# Designing a minibinder against a DAGKc domain-containing protein

The binder covers a patch of strands and adjoining loops on a DAGKc domain-containing protein from Actinomycetes, a surface that mixes nonpolar and charged residues.

Target sequence: MRGIVLACGNTQSPLITDGDGFEVRRVSERPGKAEVDPLLADLGDRRLVVVGTDGDLNAVALRLLRTERLTEVVVGYVPVSPKSQVAELWGLPTDLGRALDLARTGDADRVPLVRDDVGGVLVGLGSLGPVRGVGYCDDTVVLRGPASRLEVTPDPDGGAGLVVRVVQRRLLGRKTTTTTGRAFQLGCVPAHVESDGHAHPRPMSKWTWYRHTEDLRLVRGMR

Starting binder: GLSKKQKELLIIYERMADVREFLKKIAPEKFKAYSHFFAHATNEELRKFLEKNYEKYKKEYEESQ

The two are predicted to dock like this:
């Protein structure tokens, strides 16, 4: 068997079926330890293809981190939404057939994995907004005052590991400032954090995203 | 409008930004040594740090300029 296709949540399609050396396993949305860890223990050298939302990929990546399997497991991603921020970030197809073909057969690259200080990860888009406070990318102040939006992603070019975008309203339009670094730290009037389409349950006055020491092995089909 | 608590938090964070800038200029080894504190301190720990240290570092920074 070449791999496992993990069909998350209520994903349904005739294209998601056993075949070509892949076995389909169905799990809940945002699958946890109980559903993912046994699959990882039995995975061997096989590839793992996640079919679902950015939040589903987030959940699987978290289990790879917690079980220390990031360096061993090649992960393909088949987004169910054409609006996937992970797909946009990494240039992945959003057509189901093309995404499945790529995820099953494509080459993997090492891409930065971002963590937070509350036990989670970030694989696509992290955001807050509106927000008021002080933010740092590494040692550089990137926010001092209000912003309509803050965005953090893994760095698509690798580099230091993450990208911070600060969007501020100006009299004559908006200003977007982009900074790269290894860590983003925020102190703010309590604000709501969203990671990969999932809201943190409480407003937070402090928040950190930082590059993890190991990369995610993500199928992108780059030469 | 901001609540009293929210205004107090903003003061803490803005003064911490000032102190980090002061230390980067006047005592870069101390800035580096405090990096774990800056990243992980609670709001109360930050407040106590500022009560003890803010005016001292501000004065030292201003004298160095």
């Amino acid at each position: 068997m070449r791999g496992i296709v993990l069909a998350c949540g209520n994903t349904q399609s005739p294209l998601i079926t056993d075949g070509d050396g892949f076995e389909v396993r169905r799990v809940s949305e945002r699958p946890g330890k109980a559903e993912v860890d046994p699959l990882l223990a039995d995975l061997g050298d096989r590839r793992l293809v996640v079919v679902g939302t950015d939040g589903d990929l987030n959940a699987v990546a978290l289990r790879l981190l917690r079980t220390e399997r990031l360096t061993e497991v090649v992960v393909g991603y088949v987004p169910v939404s054409p609006k996937s921020q992970v797909a946009e970030l990494w240039g992945l197809p959003t057509d189901l057939g093309r995404a499945l073909d790529l995820a099953r057969t494509g080459d993997a690259d090492r891409v930065p994995l971002v963590r937070d200080d509350v036990g989670g990860v970030l694989v696509g888009l992290g955001s807050l907004g509106p927000v008021r406070g002080v933010g740092y990318c590494d040692d550089t102040v990137v926010l001092r005052g209000p912003a309509s939006r803050l965005e953090v992603t893994p760095d698509p070019d690798g580099g230091a590991g993450l990208v911070v975008r600060v969007v501020q309203r100006r009299l004559l339009g908006r200003k977007t400032t982009t900074t790269t670094g290894r860590a983003f730290q925020l102190g703010c009037v309590p604000a709501h954090v969203e990671s990969d389409g999932h809201a943190h349950p409480r407003p937070m006055s402090k928040w950190t995203w930082y590059r993890h020491t190991e990369d995610l092995r993500l199928v992108r089909g780059m030469r | 409008g901001l609540s009293k608590k929210q205004k107090e938090l903003l003061i803490i964070y803005e003064r911490m930004a000032d102190v980090r800038e002061f230390l980067k200029k006047i005592a870069p080894e101390k800035f580096k040594a405090y990096s774990h504190f800056f990243a992980h301190a609670t709001n109360e720990e930050l407040r106590k740090f500022l009560e003890k240290n803010y005016e001292k570092y501000k004065k030292e920074y201003e004298e160095s300029q």

All structures and changes in binding described here are computed, and none has been checked by experiment. Residues numbered up to 65 belong to the binder, and those above 100 to the target. Each step modifies the parent, meaning the best design so far.

## Step 1

Glutamine 6 goes to isoleucine and aspartate 18 to tryptophan. In helix 1, Gln6 rests against target Val189, and Asp18 forms a salt bridge with Arg144. True or false: this would impair recognition?

Result: True, predicted recognition is greatly impaired, so the parent stays. No reliable bound arrangement emerges. Losing the salt bridge may contribute, but either substitution could be responsible.

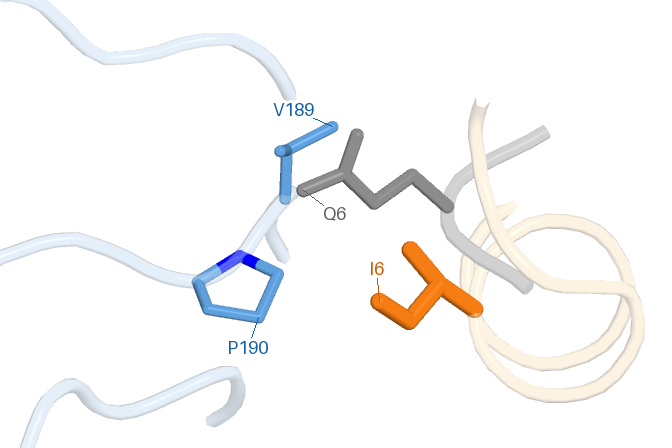
Glutamine 6 (gray) to isoleucine (orange), with target Val189 and Pro190 in blue. Only one of the repeated predictions is pictured each time, with dashes for its possible hydrogen bonds; a bond that most other predictions lack is treated as absent in the text.

## Step 2

Phenylalanine 22 goes to tryptophan and phenylalanine 31 to tyrosine. Phe22, in helix 1, has no lasting target contact, while Phe31, in helix 2, lies against Asp139. Is this variant a stronger binder?

Result: Yes, it is predicted to be stronger, and both substitutions carry forward. Tyr31 keeps the packing and adds a hydrogen bond to Asp139, plausibly through its hydroxyl. Trp22 still lacks a steady contact, though it could help indirectly.

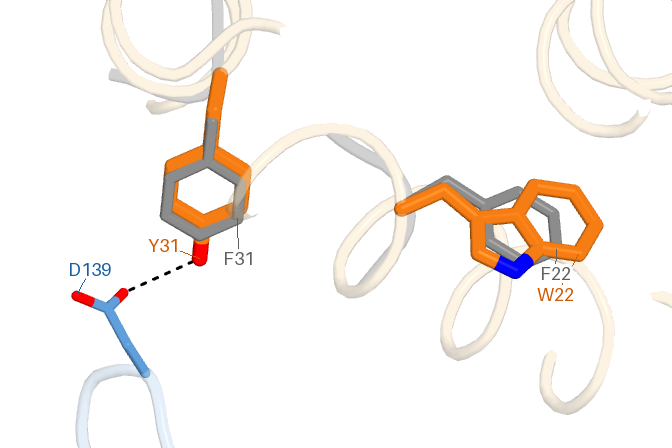
Phenylalanine 31 to tyrosine and phenylalanine 22 to tryptophan, with target Asp139.

## Step 3

Alanine 39 goes to tyrosine and asparagine 43 to glutamine. Ala39, in helix 2, grazes Asp117 and Gln185, and Asn43, in helix 3, hydrogen-bonds to Ser205. Would this be a gain or a loss for binding?

Result: Neither, by prediction, so the parent stays. Tyr39 settles against Ala183, Gln185 and Thr208, Gln43 keeps the Ser205 bond, and Phe38 gains a backbone hydrogen bond with Gln185. Extra contacts need not make a better design.

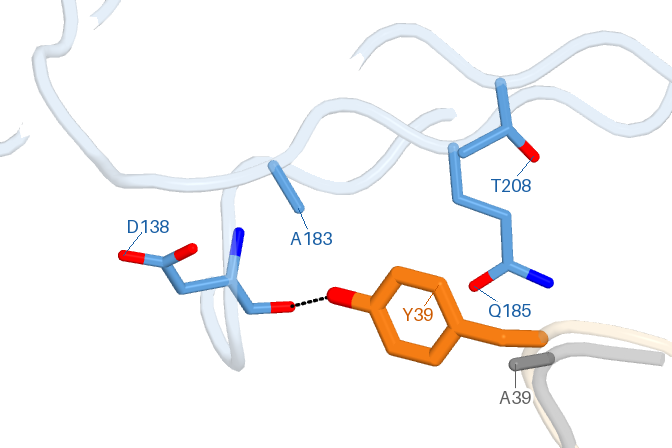
Alanine 39 to tyrosine, with target Asp138, Ala183, Gln185 and Thr208.

## Step 4

Leucine 10 goes to phenylalanine and lysine 24 to threonine. In helix 1, Leu10 nestles against Arg132 and Val189, and Lys24 hydrogen-bonds to the Asp139 backbone. Is there any binding benefit?

Result: None. The pair is a large predicted liability and is dropped. The variant cannot be placed confidently on the target. Perhaps the ring crowds leucine's site, or threonine is too short to reach Asp139.

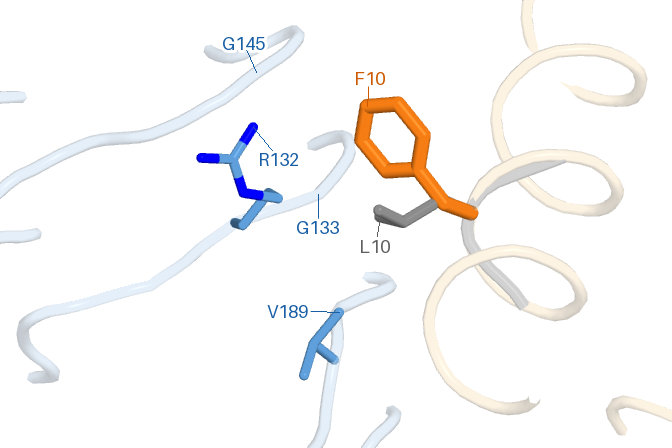
Leucine 10 to phenylalanine, overlaid on the parent's pose, with target Arg132 and Val189.

## Step 5

Leucine 2 goes to phenylalanine and leucine 10 to glutamate. Leu2, in the opening loop, touches Arg132, while Leu10 touches both Arg132 and Val189. True or false: recognition would suffer?

Result: True, modelled recognition suffers greatly, and the parent stays. Phe2 still meets Arg132, and Ala17 gains contact with Val134. Glu10 forms a salt bridge with Arg132 but loses Val189, suggesting that a charge pair cannot replace nonpolar packing here.

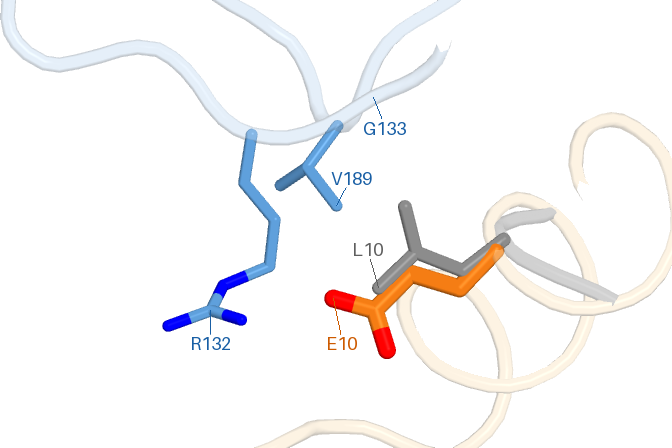
Leucine 10 to glutamate, with target Arg132, Gly133 and Val189.

## Step 6

Glutamine 6 goes to aspartate and tyrosine 13 to histidine. Gln6 touches Val189. Tyr13, in helix 1, covers Val134, Gly187 and Cys188 and hydrogen-bonds to the Ser205 backbone. Does this variant bind more strongly?

Result: Yes, predicted binding is stronger, and this becomes the parent. Asp6 keeps the Val189 contact. His13 meets Val134, Gly187 and Lys206, giving up Cys188 and the Ser205 bond. Elsewhere, Leu9 reaches Ser205, and Ala39 gains backbone hydrogen bonds with Lys206 and Thr208. The binder may be seated better, but neither substitution can be credited alone.

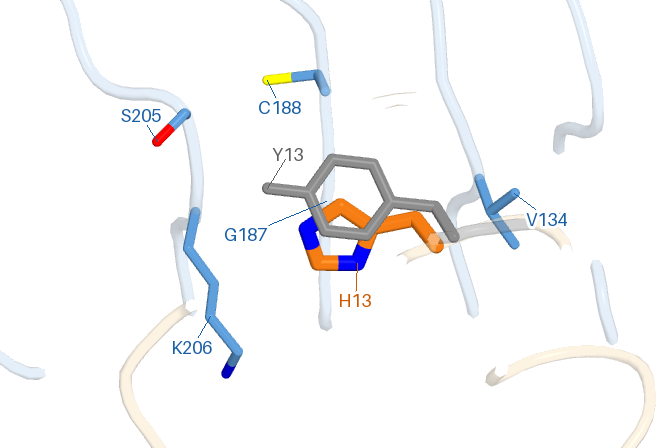
Tyrosine 13 to histidine, with target Val134, Gly187, Cys188, Ser205 and Lys206.

## Step 7

Leucine 2 goes to isoleucine and phenylalanine 38 to alanine. In this parent Leu2 leans on Val189, and Phe38, in helix 2, only brushes Gln185 and Lys206. Would binding gain or lose?

Result: A large loss is predicted, so both are discarded. Ile2 touches Arg132 and Ala38 makes a backbone hydrogen bond with Lys206, while Ala39 loses its bond with Thr208. The Phe38 ring may support the binder's own fold.

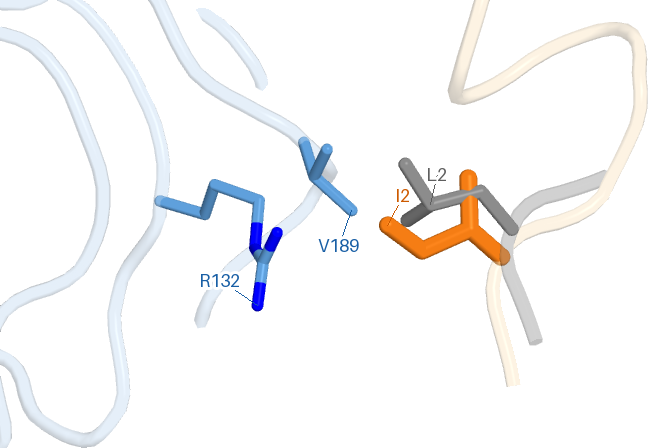
Leucine 2 to isoleucine, with target Arg132 and Val189.

## Step 8

Leucine 10 goes to alanine and leucine 46 to phenylalanine. Leu10 sits against Arg132 and Val189, and Leu46, in helix 3, against Lys206. Does binding benefit?

Result: No, the computed penalty is large, and the parent stays. Phe46 retains Lys206, but Ala10 scarcely reaches Val189. Leu9 loses Ser205 and His13 loses Val134, which Ala17 now touches. Alanine is probably too small to fill leucine's place.

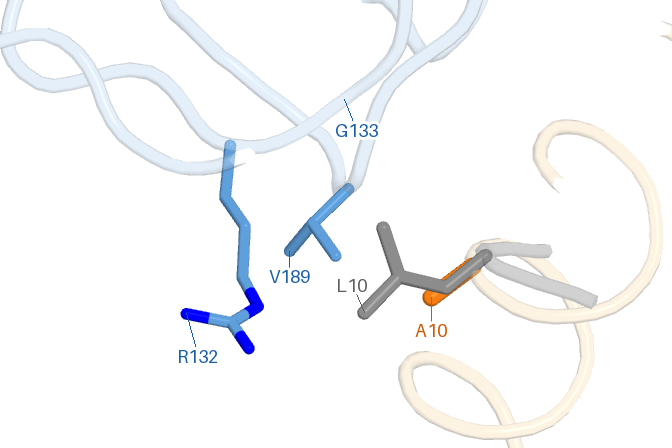
Leucine 10 to alanine, with target Arg132, Gly133 and Val189.

## Step 9

Glutamate 14 goes to aspartate and phenylalanine 38 to valine. Glu14, in helix 1, holds Arg144 through packing, a salt bridge and a backbone hydrogen bond. Phe38 skims Gln185 and Lys206. True or false: this would impair recognition?

Result: True, and severely in the prediction, so neither is kept. Asp14 retains both polar links but loses the packing, and Val38 makes a backbone hydrogen bond with Lys206. Leu9 loses Ser205, and hydrogen bonds from Ala39 to Thr208 and His40 to Asp117 disappear. The shorter acid, the missing ring or both may unsettle the fit.

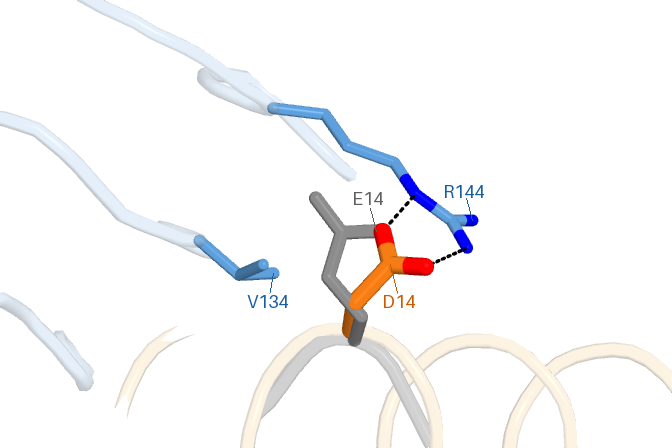
Glutamate 14 to aspartate, with target Val134 and Arg144.

## Step 10

Histidine 13 goes to tyrosine and leucine 46 to glutamate. His13 contacts Val134, Gly187 and Lys206, and Leu46 also touches Lys206. Is this variant a stronger binder?

Result: Yes, it is modelled as stronger and becomes the parent. Tyr13 recovers Cys188 and the Ser205 backbone bond, and Glu46 forms a salt bridge with Lys206. Together these seem to outweigh losing Leu9's packing with Pro190 and Ser205 and Ala39's bond with Lys206.

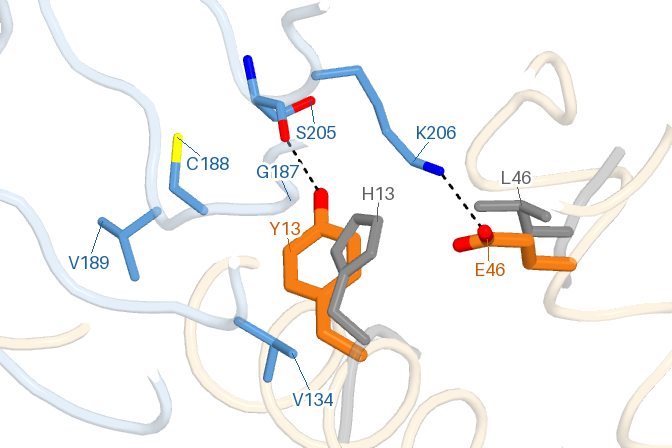
Histidine 13 to tyrosine and leucine 46 to glutamate, with target Val134, Cys188, Ser205 and Lys206.

## Step 11

Leucine 10 goes to isoleucine and glutamate 14 to arginine. Leu10 lies against Arg132 and Val189, and Glu14 pairs with Arg144. Is this a gain or a loss for binding?

Result: A large predicted loss, leaving the parent in place. Ile10 keeps both partners, whereas Arg14 loses the salt bridge and only grazes Val134 and Arg144. Repulsion between the arginines is a likely cause, although isoleucine's branching may also matter.

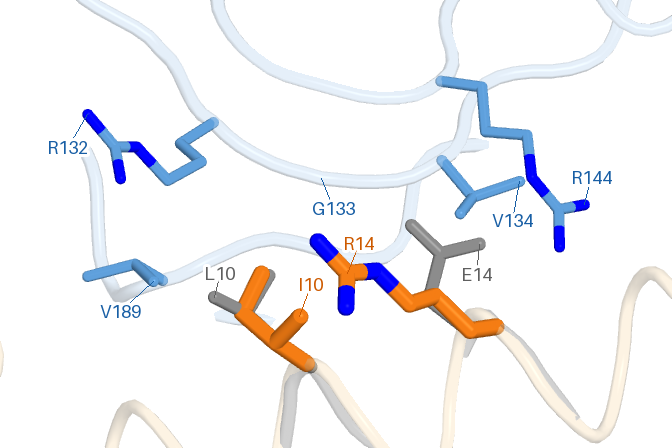
Leucine 10 to isoleucine and glutamate 14 to arginine, with target Arg132, Val134, Arg144 and Val189.

## Step 12

Leucine 2 goes to isoleucine and glutamate 21 to arginine. Leu2 now rests on Arg132, while Glu21, in helix 1, has no consistent target partner. Is there any benefit to binding?

Result: None. Binding is expected to weaken, and the parent stays. Ile2 keeps Arg132 and Arg21 finds no steady partner. Lys24 trades its bond to the Asp139 backbone for packing and a salt bridge with that residue. These contacts do not readily explain the decline.

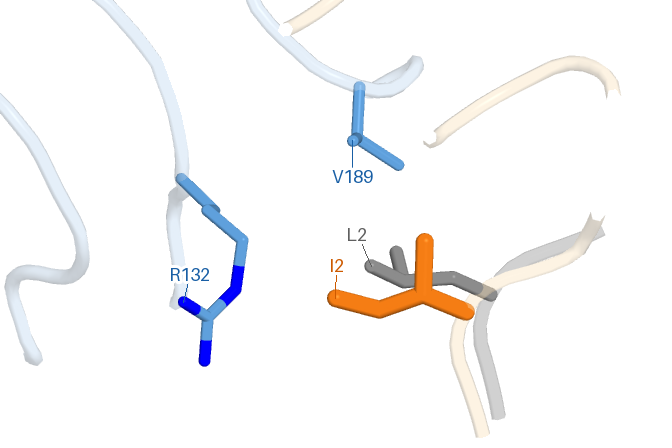
Leucine 2 to isoleucine, with target Arg132 and Val189.

## Step 13

Alanine 17 goes to glutamate and tyrosine 31 to arginine. Ala17, in helix 1, lightly touches Val134, Tyr136 and Arg144, and Tyr31 lies against Asp139 and hydrogen-bonds to it. True or false: recognition would suffer?

Result: True, predicted recognition falls sharply, and both are dropped. No dependable complex emerges, although each new charge has a potential partner nearby. Glutamate may not fit alanine's space, or arginine may be a poor replacement for the ring.

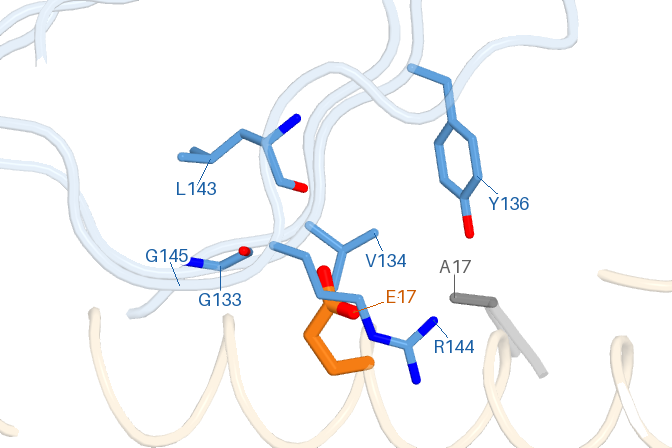
Alanine 17 to glutamate, overlaid on the parent's pose, with target Val134, Tyr136 and Arg144.

## Step 14

Tyrosine 13 goes to phenylalanine and phenylalanine 38 to methionine. Tyr13 covers Val134, Gly187 and Cys188 and bonds to the Ser205 backbone, while Phe38 just reaches Gln185. Does this variant bind more strongly?

Result: No, it is predicted to be far weaker, and the parent stays. Its placement on the target is uncertain. Position 13 may need a polar group, which tyrosine and histidine both offer, or the loss of the Phe38 ring may be responsible.

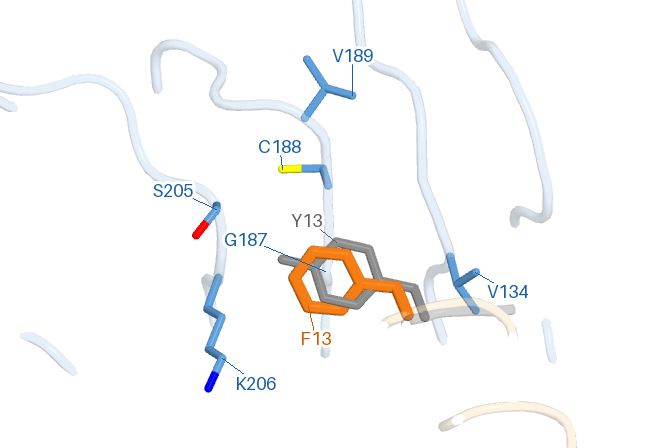
Tyrosine 13 to phenylalanine, with target Val134, Gly187, Cys188 and Ser205.

## Step 15

Leucine 9 goes to tryptophan and tyrosine 31 to histidine. Leu9, in helix 1, brushes Cys188, Pro190 and Ser205, and Tyr31 holds Asp139. Would binding gain or lose?

Result: A loss is predicted, and neither is kept. Trp9 makes no lasting contact, and His31 gives up the hydrogen bond and hardly meets Asp139, possibly because it lacks tyrosine's reach.

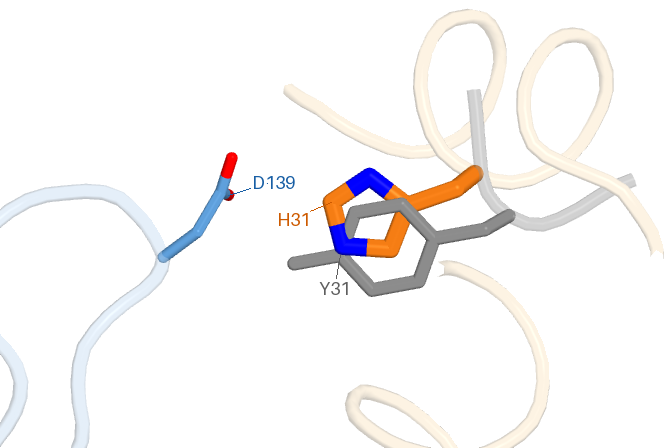
Tyrosine 31 to histidine, with target Asp139.

## What this target wants

The best design comes from step 10 and is predicted to bind far better than the start. It carries Asp6, Trp22, Tyr31 and Glu46.

Final binder: GLSKKDKELLIIYERMADVREWLKKIAPEKYKAYSHFFAHATNEEERKFLEKNYEKYKKEYEESQ

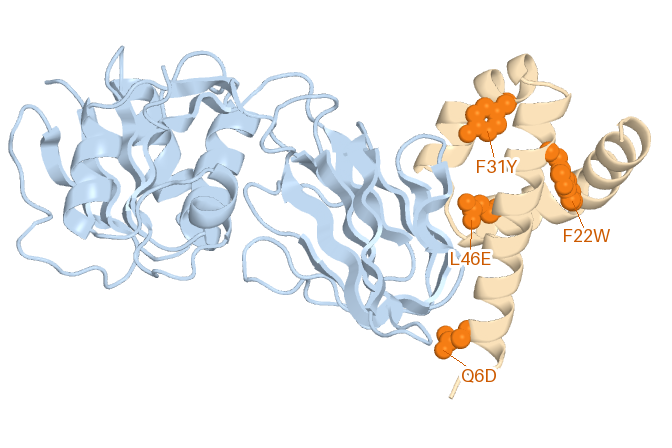
The final complex, with the target pale blue, the binder pale orange and side chains that differ from the start as orange spheres.

Along helix 1, the predictions favor leucine at 10 against target Arg132 and Val189, and a ring with a polar group at 13 over Val134 and Gly187. Glutamate at 14 and aspartate at 18 pair with Arg144. Beyond that helix, they favor tyrosine at 31 for Asp139 and glutamate at 46 for Lys206. Leu2, Asp6, Arg20, Lys24, Ala41 and Asn43 complete the modelled interface.

The predictions argue against replacing Leu10 or Phe38, shortening Glu14 or reversing its charge, and putting arginine or histidine at 31. Because every substitution is tested with a partner, these preferences for single positions remain inferences.